The binder covers a largely helical surface of a bacterial helix-turn-helix domain protein, where glutamate and glutamine side chains flank a short loop and a patch of nonpolar residues. Both ends of the target chain lie at the edge of this site.

Target sequence: MAKAPENFAETVKEVRQQLGLSQEELAHELGVSFSTINRWENSKTVPFKLARRQFEAFCVRMKEQGKLKHD

Starting antibody Fv: VH: QVQLVQSGAEVKKPGASVKVSCKASGYTFTSYNIHWVRQAPGQGLEWVGWIRPEYGSTFYAQKFRGRVTMTRDTSISTAYMELSRLRSDDTAVYYCARRVKDFREIAFGYWGRGTLVTVSS VL: QAVLTQPPSVSGAPGQRVTISCTGSSSINLEKSQVHWYQQLPGTAPKLLIYGNNKRPSGVPDRFSGSKSGTSASLAITGLQAEDEADYYCQSLEVSVWARVFGGGTQLTVL

Folding the sequences together gives this model.
């Protein structure tokens, strides 16, 4: 993933792996269901705009806390 | 058929370092973190941290930061944990572990048999 | 102070039901965390017994079950057998520090 990912599913999986979380644990942190995270990682689809914004806001917070690396 | 094979027992003096190995087989080594868990004699389990073999990134429990270094060699599917400035209370069995296949949870479904590290003067 | 508290020991006779509790301190939100259970026979590595609060891995008998309510999780063993004599540990994520944490362990004695 050295190149910016064009695929939301791959981004979600990479973020979860950098944080060392399970899909259930990430779902809890985002306030969504496990099945939502699983579909995101496995279906290679773009979520609704609100859900995407929630995920992106979460990533910003994690970068500010030093838990995610900047790309 | 997942296996984690650990290096043999070690005897060390206080102030020394120890490096324990964990050779993985039966799965794609870079797809799962390796966790390290220790157990002092007659005591409970204590989580040390994890390494992500794909990139070598790590996360350590606060108690061990500054003394533990986790590394890996992906060409031989082997993870390592090195603990420095050993004290007598570092005497423990050190386990490596991997999570279950189910991405939903981080539960340790696979364990090495453990490596006894004895620190004595 | 322990993040996950278990009783130090429990006992039961063969065929009885025993339970082992795992209670989260104020530093862990166990209500929203997943709890996993391990069995450790003397001289062996831990073995995963229950994960995700209540799921059994393949090969674990259905007389082992898990549940979680509020800040407490419970492992139940029915039809107790001599080979169940072991140490049992709960484990979860302490999200405030993003660390995996184990309970202190419970020694089960089969009478």
């Amino acid at each position: 993933m050295a190149k910016a990912p064009e695929n939301f599913a791959e981004t979600v999986k990479e973020v979860r792996q950098q944080l060392g979380l399970s899909q259930e644990e990430l779902a809890h942190e985002l306030g969504v269901s496990f099945s939502t995270i699983n579909r995101w990682e496995n279906s290679k689809t773009v979520p609704f705009k609100l859900a995407r914004r929630q995920f992106e806001a979460f990533c910003v917070r994690m970068k500010e806390q030093g838990k995610l690396k900047h790309d | 058929q997942v296996q984690l094979v650990q290096s043999g027992a070690e005897v060390k003096k206080p102030g020394a370092s120890v490096k324990v190995s964990c050779k993985a087989s039966g799965y794609t080594f870079t797809s799962y973190n390796i966790h390290w868990v220790r157990q002092a004699p007659g005591q409970g389990l204590e989580w040390v941290g994890w390494i992500r073999p794909e990139y070598g990134s790590t996360f350590y429990a606060q108690k061990f930061r500054g003394r533990v270094t986790m590394t890996r060699d992906t060409s031989i599917s082997t993870a390592y944990m090195e603990l420095s400035r050993l004290r007598s209370d570092d005497t423990a069995v050190y386990y490596c572990a991997r999570r279950v296949k189910d991405f939903r949870e981080i539960a340790f479904g696979y364990w090495g048999r453990g490596t006894l590290v004895t620190v004595s003067s | 102070q322990a993040v996950l508290t278990q009783p130090p020991s429990v006992s039961g006779a063969p065929g009885q039901r025993v339970t082992i509790s795992c209670t989260g301190s104020s530093s862990i939100n166990l209500e929203k965390s997943q709890v996993h259970w391990y069995q450790q026979l003397p001289g062996t590595a831990p073995k995963l017994l229950i994960y995700g609060n209540n799921k059994r891995p393949s090969g674990v008998p259905d007389r082992f079950s898990g549940s979680k309510s509020g800040t407490s999780a419970s492992l139940a063993i029915t039809g107790l057998q001599a080979e169940d004599e072991a140490d049992y540990y709960c484990q979860s994520l302490e999200v405030s520090v993003w660390a995996r944490v184990f309970g202190g362990g419970t020694q089960l004695t089969v009478l």

The structures and binding effects described here are all computed, not measured. Binder residues carry the prefix H: (heavy chain) or L: (light chain) and are numbered sequentially along each chain; target residues have no prefix. Each variant is built on and compared with the reference, the best design up to that point.

H:S57D is expected to enhance affinity over the starting design. In CDR-H2, H:Ser57 has no consistent target contact, whereas the aspartate just reaches Gln18 and Lys69. Attraction between the carboxylate and the lysine may contribute, although such marginal contacts leave the reason uncertain. This variant becomes the reference.

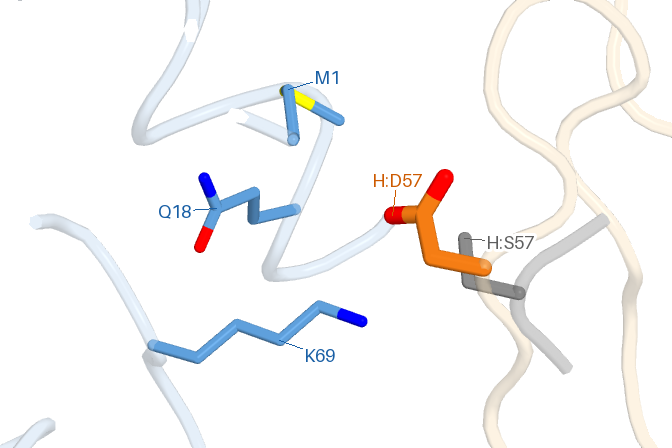
H:S57D near Met1, Gln18 and Lys69, with the old side chain in gray, the new one in orange and target residues in blue. The close-ups each come from a single predicted structure, whose polar contacts are dashed; a bond that most other predictions lack is treated as absent in the text.

L:L93N/L:W98R is expected to reduce affinity sharply. In the reference CDR-L3, L:Leu93 rests against Glu25, and L:Trp98 lies against Leu21, Glu29, Phe58, Met62 and Lys67. The variant has no reliably modelled binding mode. Polar side chains probably replace this packing poorly, but the pair does not separate the two effects.

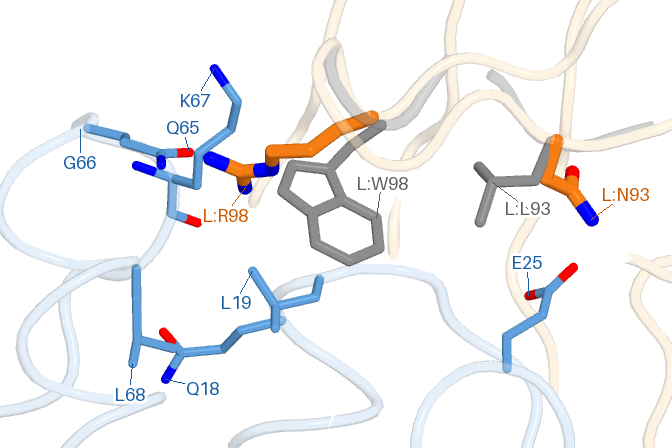
L:L93N/L:W98R overlaid on the reference pose, with target residues including Leu19, Glu25 and Lys67.

For H:W50S/L:N29I, a large reduction in affinity is predicted. H:Trp50 in CDR-H2 covers Gln18 and Gly20, while L:Asn29 in CDR-L1 has no stable target partner. The variant cannot be placed on the target with confidence. Losing the broad indole over the glycine is the likelier cause, though neither mutation is tested alone.

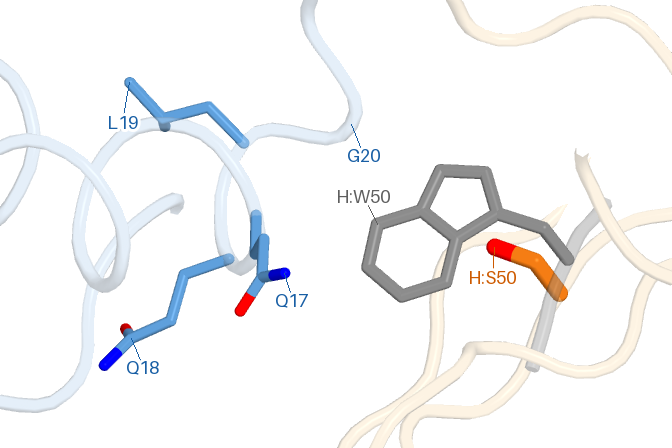
H:W50S beside Gln17, Gln18, Leu19 and Gly20.

H:R104V is expected to reduce affinity greatly. H:Arg104 in CDR-H3 makes backbone hydrogen bonds with Ser22 and Glu24, lies against Glu24 and Phe34, and forms a salt bridge with Glu24. No dependable complex emerges with valine, which presumably lacks both the reach and the charge that this site favors.

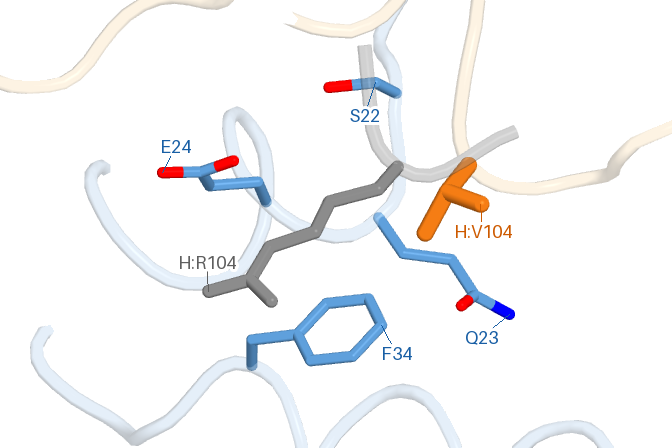
H:R104V with Ser22, Gln23, Glu24 and Phe34.

With L:W98Q alone, expected affinity is much reduced. The mutation removes the indole from the largely nonpolar patch around Leu21, Phe58 and Met62, and the resulting binding geometry is uncertain. A polar amide is probably a poor partner for that surface.

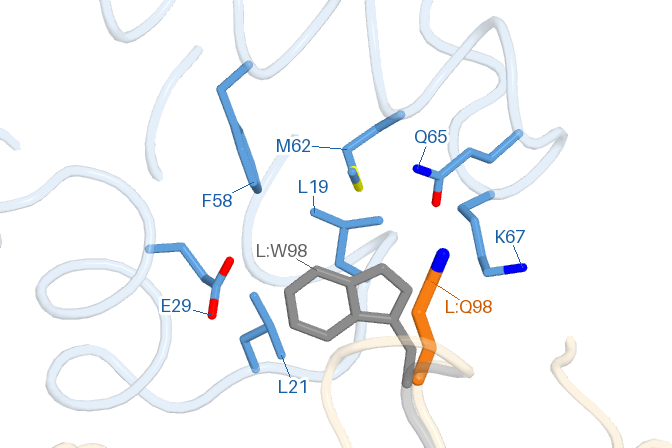
L:W98Q superimposed on the reference pose, among residues including Leu21, Phe58, Met62 and Lys67.

H:R104F is predicted to reduce affinity severely. An aromatic ring could in principle pair with Phe34, but it cannot reproduce the arginine's salt bridge to Glu24, and the variant has no trustworthy placement. Bulk alone appears insufficient here.

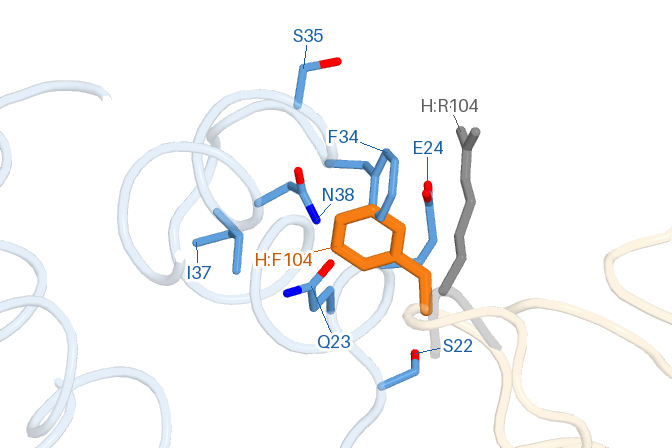
H:R104F laid onto the reference pose near Ser22, Glu24 and Phe34.

L:V97L is expected to leave affinity essentially unchanged. L:Val97 in CDR-L3 makes no persistent contact, and the longer leucine only grazes Lys67, consistent with a peripheral position. The reference keeps valine.

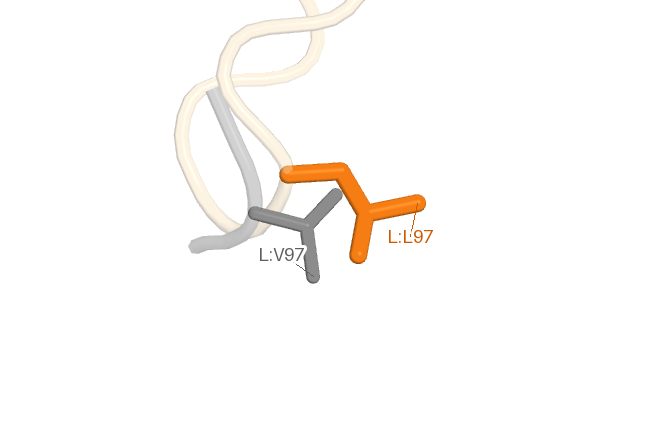
L:V97L, with no target residue near enough to be drawn.

The pair H:R104F/L:W98N is expected to reduce affinity markedly. It removes both the charge facing Glu24 and the ring on the nonpolar patch, and no reliable pose results. Because H:R104F alone already carries a large predicted penalty, the share due to asparagine cannot be judged.

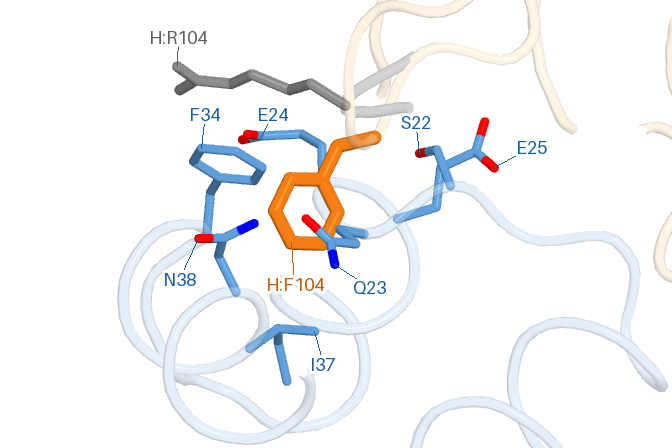
H:R104F in the double variant, overlaid on the reference pose near Gln23, Glu24 and Phe34.

Little change in affinity is predicted for H:Y55F. In CDR-H2, the tyrosine brushes Met1, Lys3 and Glu14, whereas phenylalanine settles against Ala2. The hydroxyl seems to contribute little at this edge of the site, and the mutation is not carried forward.

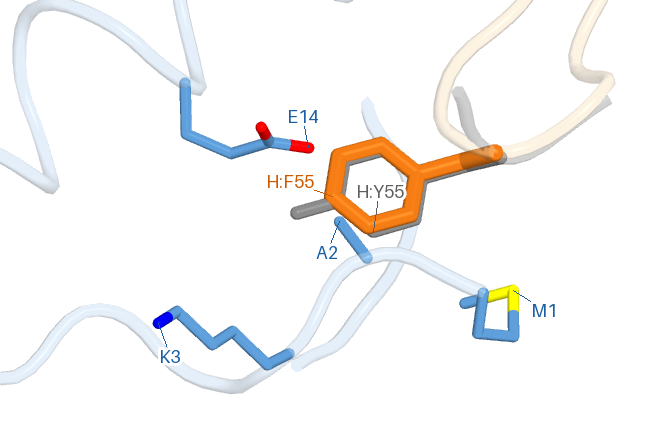
H:Y55F beside Met1, Ala2, Lys3 and Glu14.

L:Q34R is expected to enhance affinity. L:Gln34 in CDR-L1 already lies against Glu24; arginine preserves that contact and adds a salt bridge. The glutamate now pairs with both L:Arg34 and H:Arg104, and this charge complementarity plausibly explains the gain. The mutation joins H:S57D in the reference.

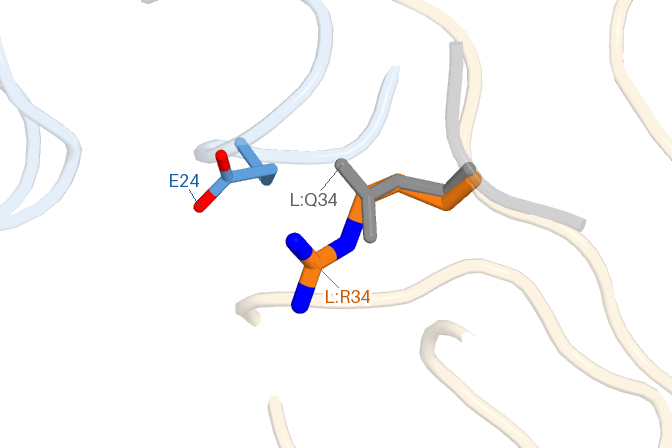
L:Q34R next to Glu24.

H:F103Q/L:W98L is expected to enhance affinity greatly. In CDR-H3, H:Gln103 retains the phenylalanine's packing and backbone hydrogen bond with Gln23, and adds a hydrogen bond to Arg16. L:Trp98 contacts Leu19, Leu21, Met62 and Lys67 in the current reference; the smaller leucine keeps Leu19 and Lys67, while nearby L:Val95 gains contact with Glu29. The new hydrogen bond, a better-seated CDR-L3 that stays nonpolar at L:98, or both could account for the result. Both mutations enter the reference, with neither credited separately.

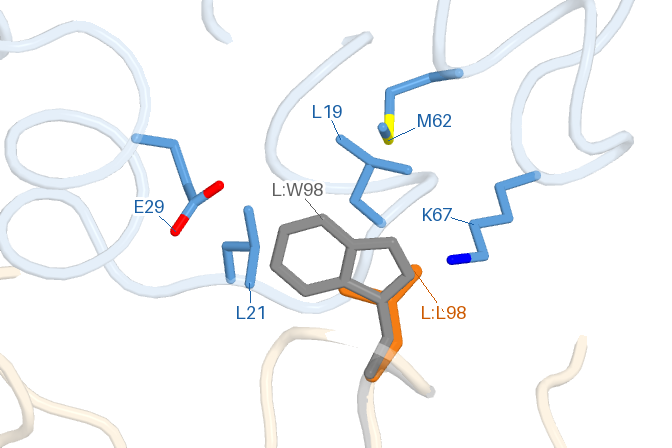
L:W98L with Leu19, Leu21, Glu29, Met62 and Lys67.

H:R52Y is predicted to reduce affinity. H:Arg52 in CDR-H2 forms a salt bridge with Glu14 and both lies against and hydrogen-bonds to Gln17. Tyrosine keeps only the packing. A new hydrogen bond from H:Asn33 to Gln17 and a salt bridge from H:Asp57 to Lys69 apparently do not make up the difference.

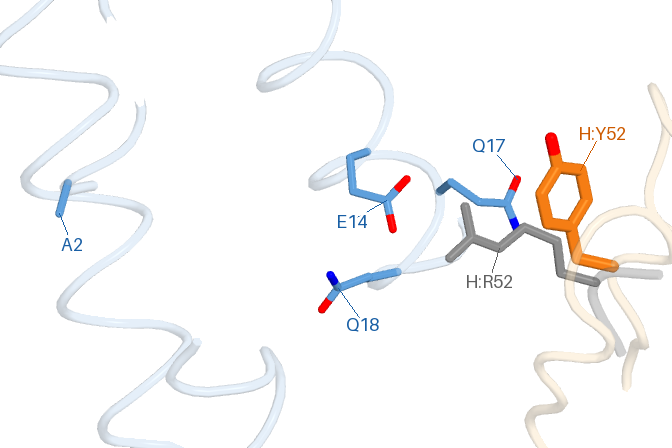
H:R52Y near Ala2, Glu14, Gln17 and Gln18.

For H:R104I, the expected reduction in affinity is large. Isoleucine preserves the backbone hydrogen bond to Ser22 and the contact with Phe34, but loses the salt bridge, backbone hydrogen bond and packing with Glu24. Together with the valine and phenylalanine variants, this suggests that engaging Glu24 is the arginine's main contribution.

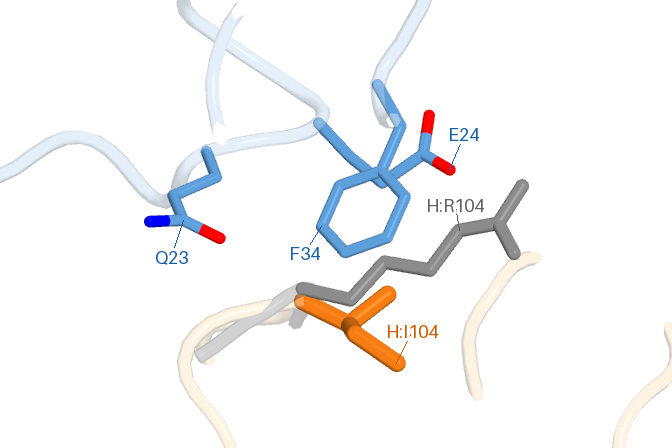
H:R104I with Gln23, Glu24 and Phe34.

H:R52K/L:K32I is expected to reduce affinity strongly. H:Lys52 keeps the Glu14 salt bridge and the packing against Gln17 but loses the hydrogen bond, and H:Asp57 now sits close to the like-charged Glu14. In CDR-L1, L:Ile32 rests on His28 as the lysine did. The contact changes are thus in the heavy chain, but this variant alone cannot assign the loss to either mutation.

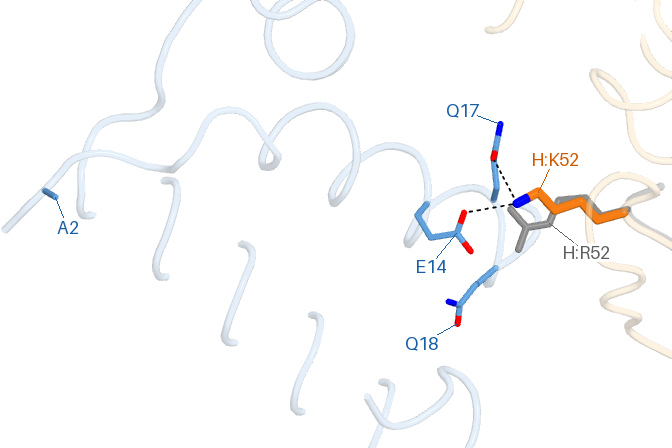
H:R52K in the double variant, beside Ala2, Glu14, Gln17 and Gln18.

With L:R100L, predicted affinity is greatly reduced. L:Arg100 in CDR-L3 donates a hydrogen bond to the Gly20 backbone and forms a salt bridge with Glu25. A leucine side chain can do neither, which probably explains why the variant has no well-defined position on the target.

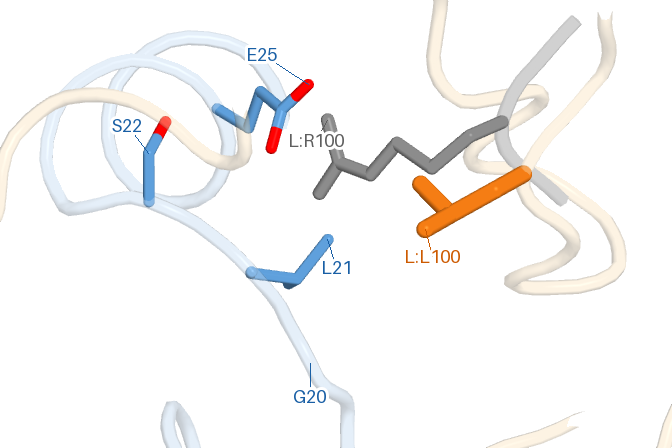
L:R100L with Gly20, Leu21, Ser22 and Glu25.

H:D57F is expected to reduce affinity. The aspartate lies at the limit of contact with Lys69, and phenylalanine only skims Glu14 and Lys69. These light contacts explain little, although the advantage of aspartate over both serine and phenylalanine fits a favorable negative charge near the lysine.

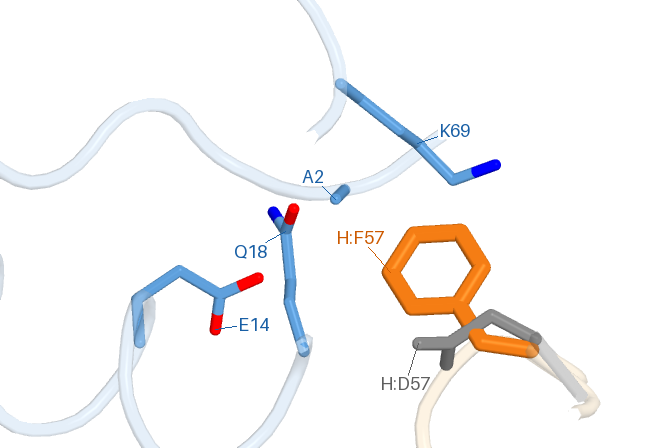
H:D57F near Ala2, Glu14, Gln18 and Lys69.

L:L93F has no appreciable effect on predicted affinity. Phenylalanine maintains the contact with Glu25 and also reaches Leu21, but L:Leu98 loses its contact with Leu19. The gain and loss may cancel, and the reference retains L:Leu93.

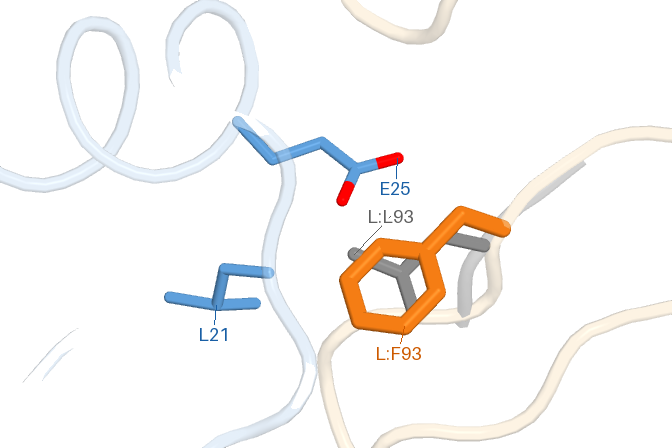
L:L93F beside Leu21 and Glu25.

On its own, H:R52K is expected to reduce affinity. Lysine here reproduces the arginine's salt bridge with Glu14 and its hydrogen bond and packing with Gln17, so the direct contacts do not explain the loss. H:Asp57 gains a salt bridge with Lys69 but also approaches Glu14, a possible source of repulsion. The predicted penalty is smaller than for H:R52K/L:K32I, suggesting that L:K32I adds a cost in that pair.

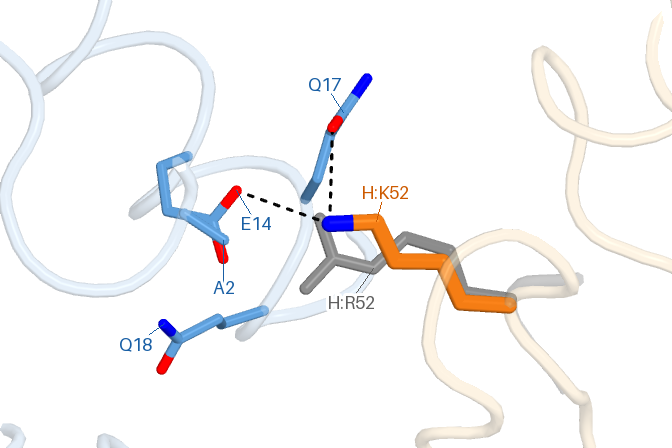
H:R52K alone, with Ala2, Glu14, Gln17 and Gln18.

The best design overall is H:S57D/H:F103Q/L:Q34R/L:W98L. Its interface is modelled with confidence, and the combined mutations are expected to enhance affinity greatly over the starting Fv.

Final sequence: VH: QVQLVQSGAEVKKPGASVKVSCKASGYTFTSYNIHWVRQAPGQGLEWVGWIRPEYGDTFYAQKFRGRVTMTRDTSISTAYMELSRLRSDDTAVYYCARRVKDQREIAFGYWGRGTLVTVSS VL: QAVLTQPPSVSGAPGQRVTISCTGSSSINLEKSRVHWYQQLPGTAPKLLIYGNNKRPSGVPDRFSGSKSGTSASLAITGLQAEDEADYYCQSLEVSVLARVFGGGTQLTVL

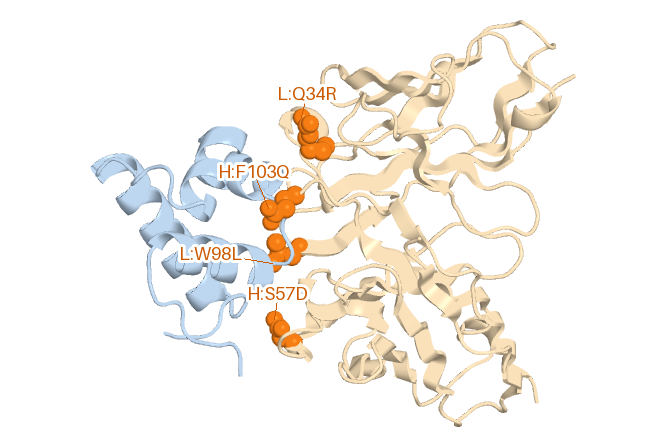
The whole final complex, with the target in pale blue, the binder in pale orange and side chains that differ from the start as orange spheres.

The predictions favor a binder that meets this target's glutamates with arginines: H:Arg104 and L:Arg34 at Glu24, L:Arg100 at Glu25 and the Gly20 backbone, and H:Arg52 at Glu14 and Gln17. They also favor a CDR-H3 backbone that hydrogen-bonds along Ser22 to Glu24, and the combination of a polar glutamine at H:103, reaching Arg16, with a nonpolar leucine at L:98, against Leu19 and Lys67. Aspartate is preferred at H:57 near Lys69. H:Trp50 and L:Lys32 appear worth keeping, although the evidence comes from paired mutations.

Conservative changes at H:55, L:93 and L:97 are tolerated without predicted gain. The changes to avoid, by the same predictions, are hydrophobic replacements for H:Arg104 or L:Arg100, a polar side chain at L:98, phenylalanine at H:57, and tyrosine or even lysine in place of H:Arg52.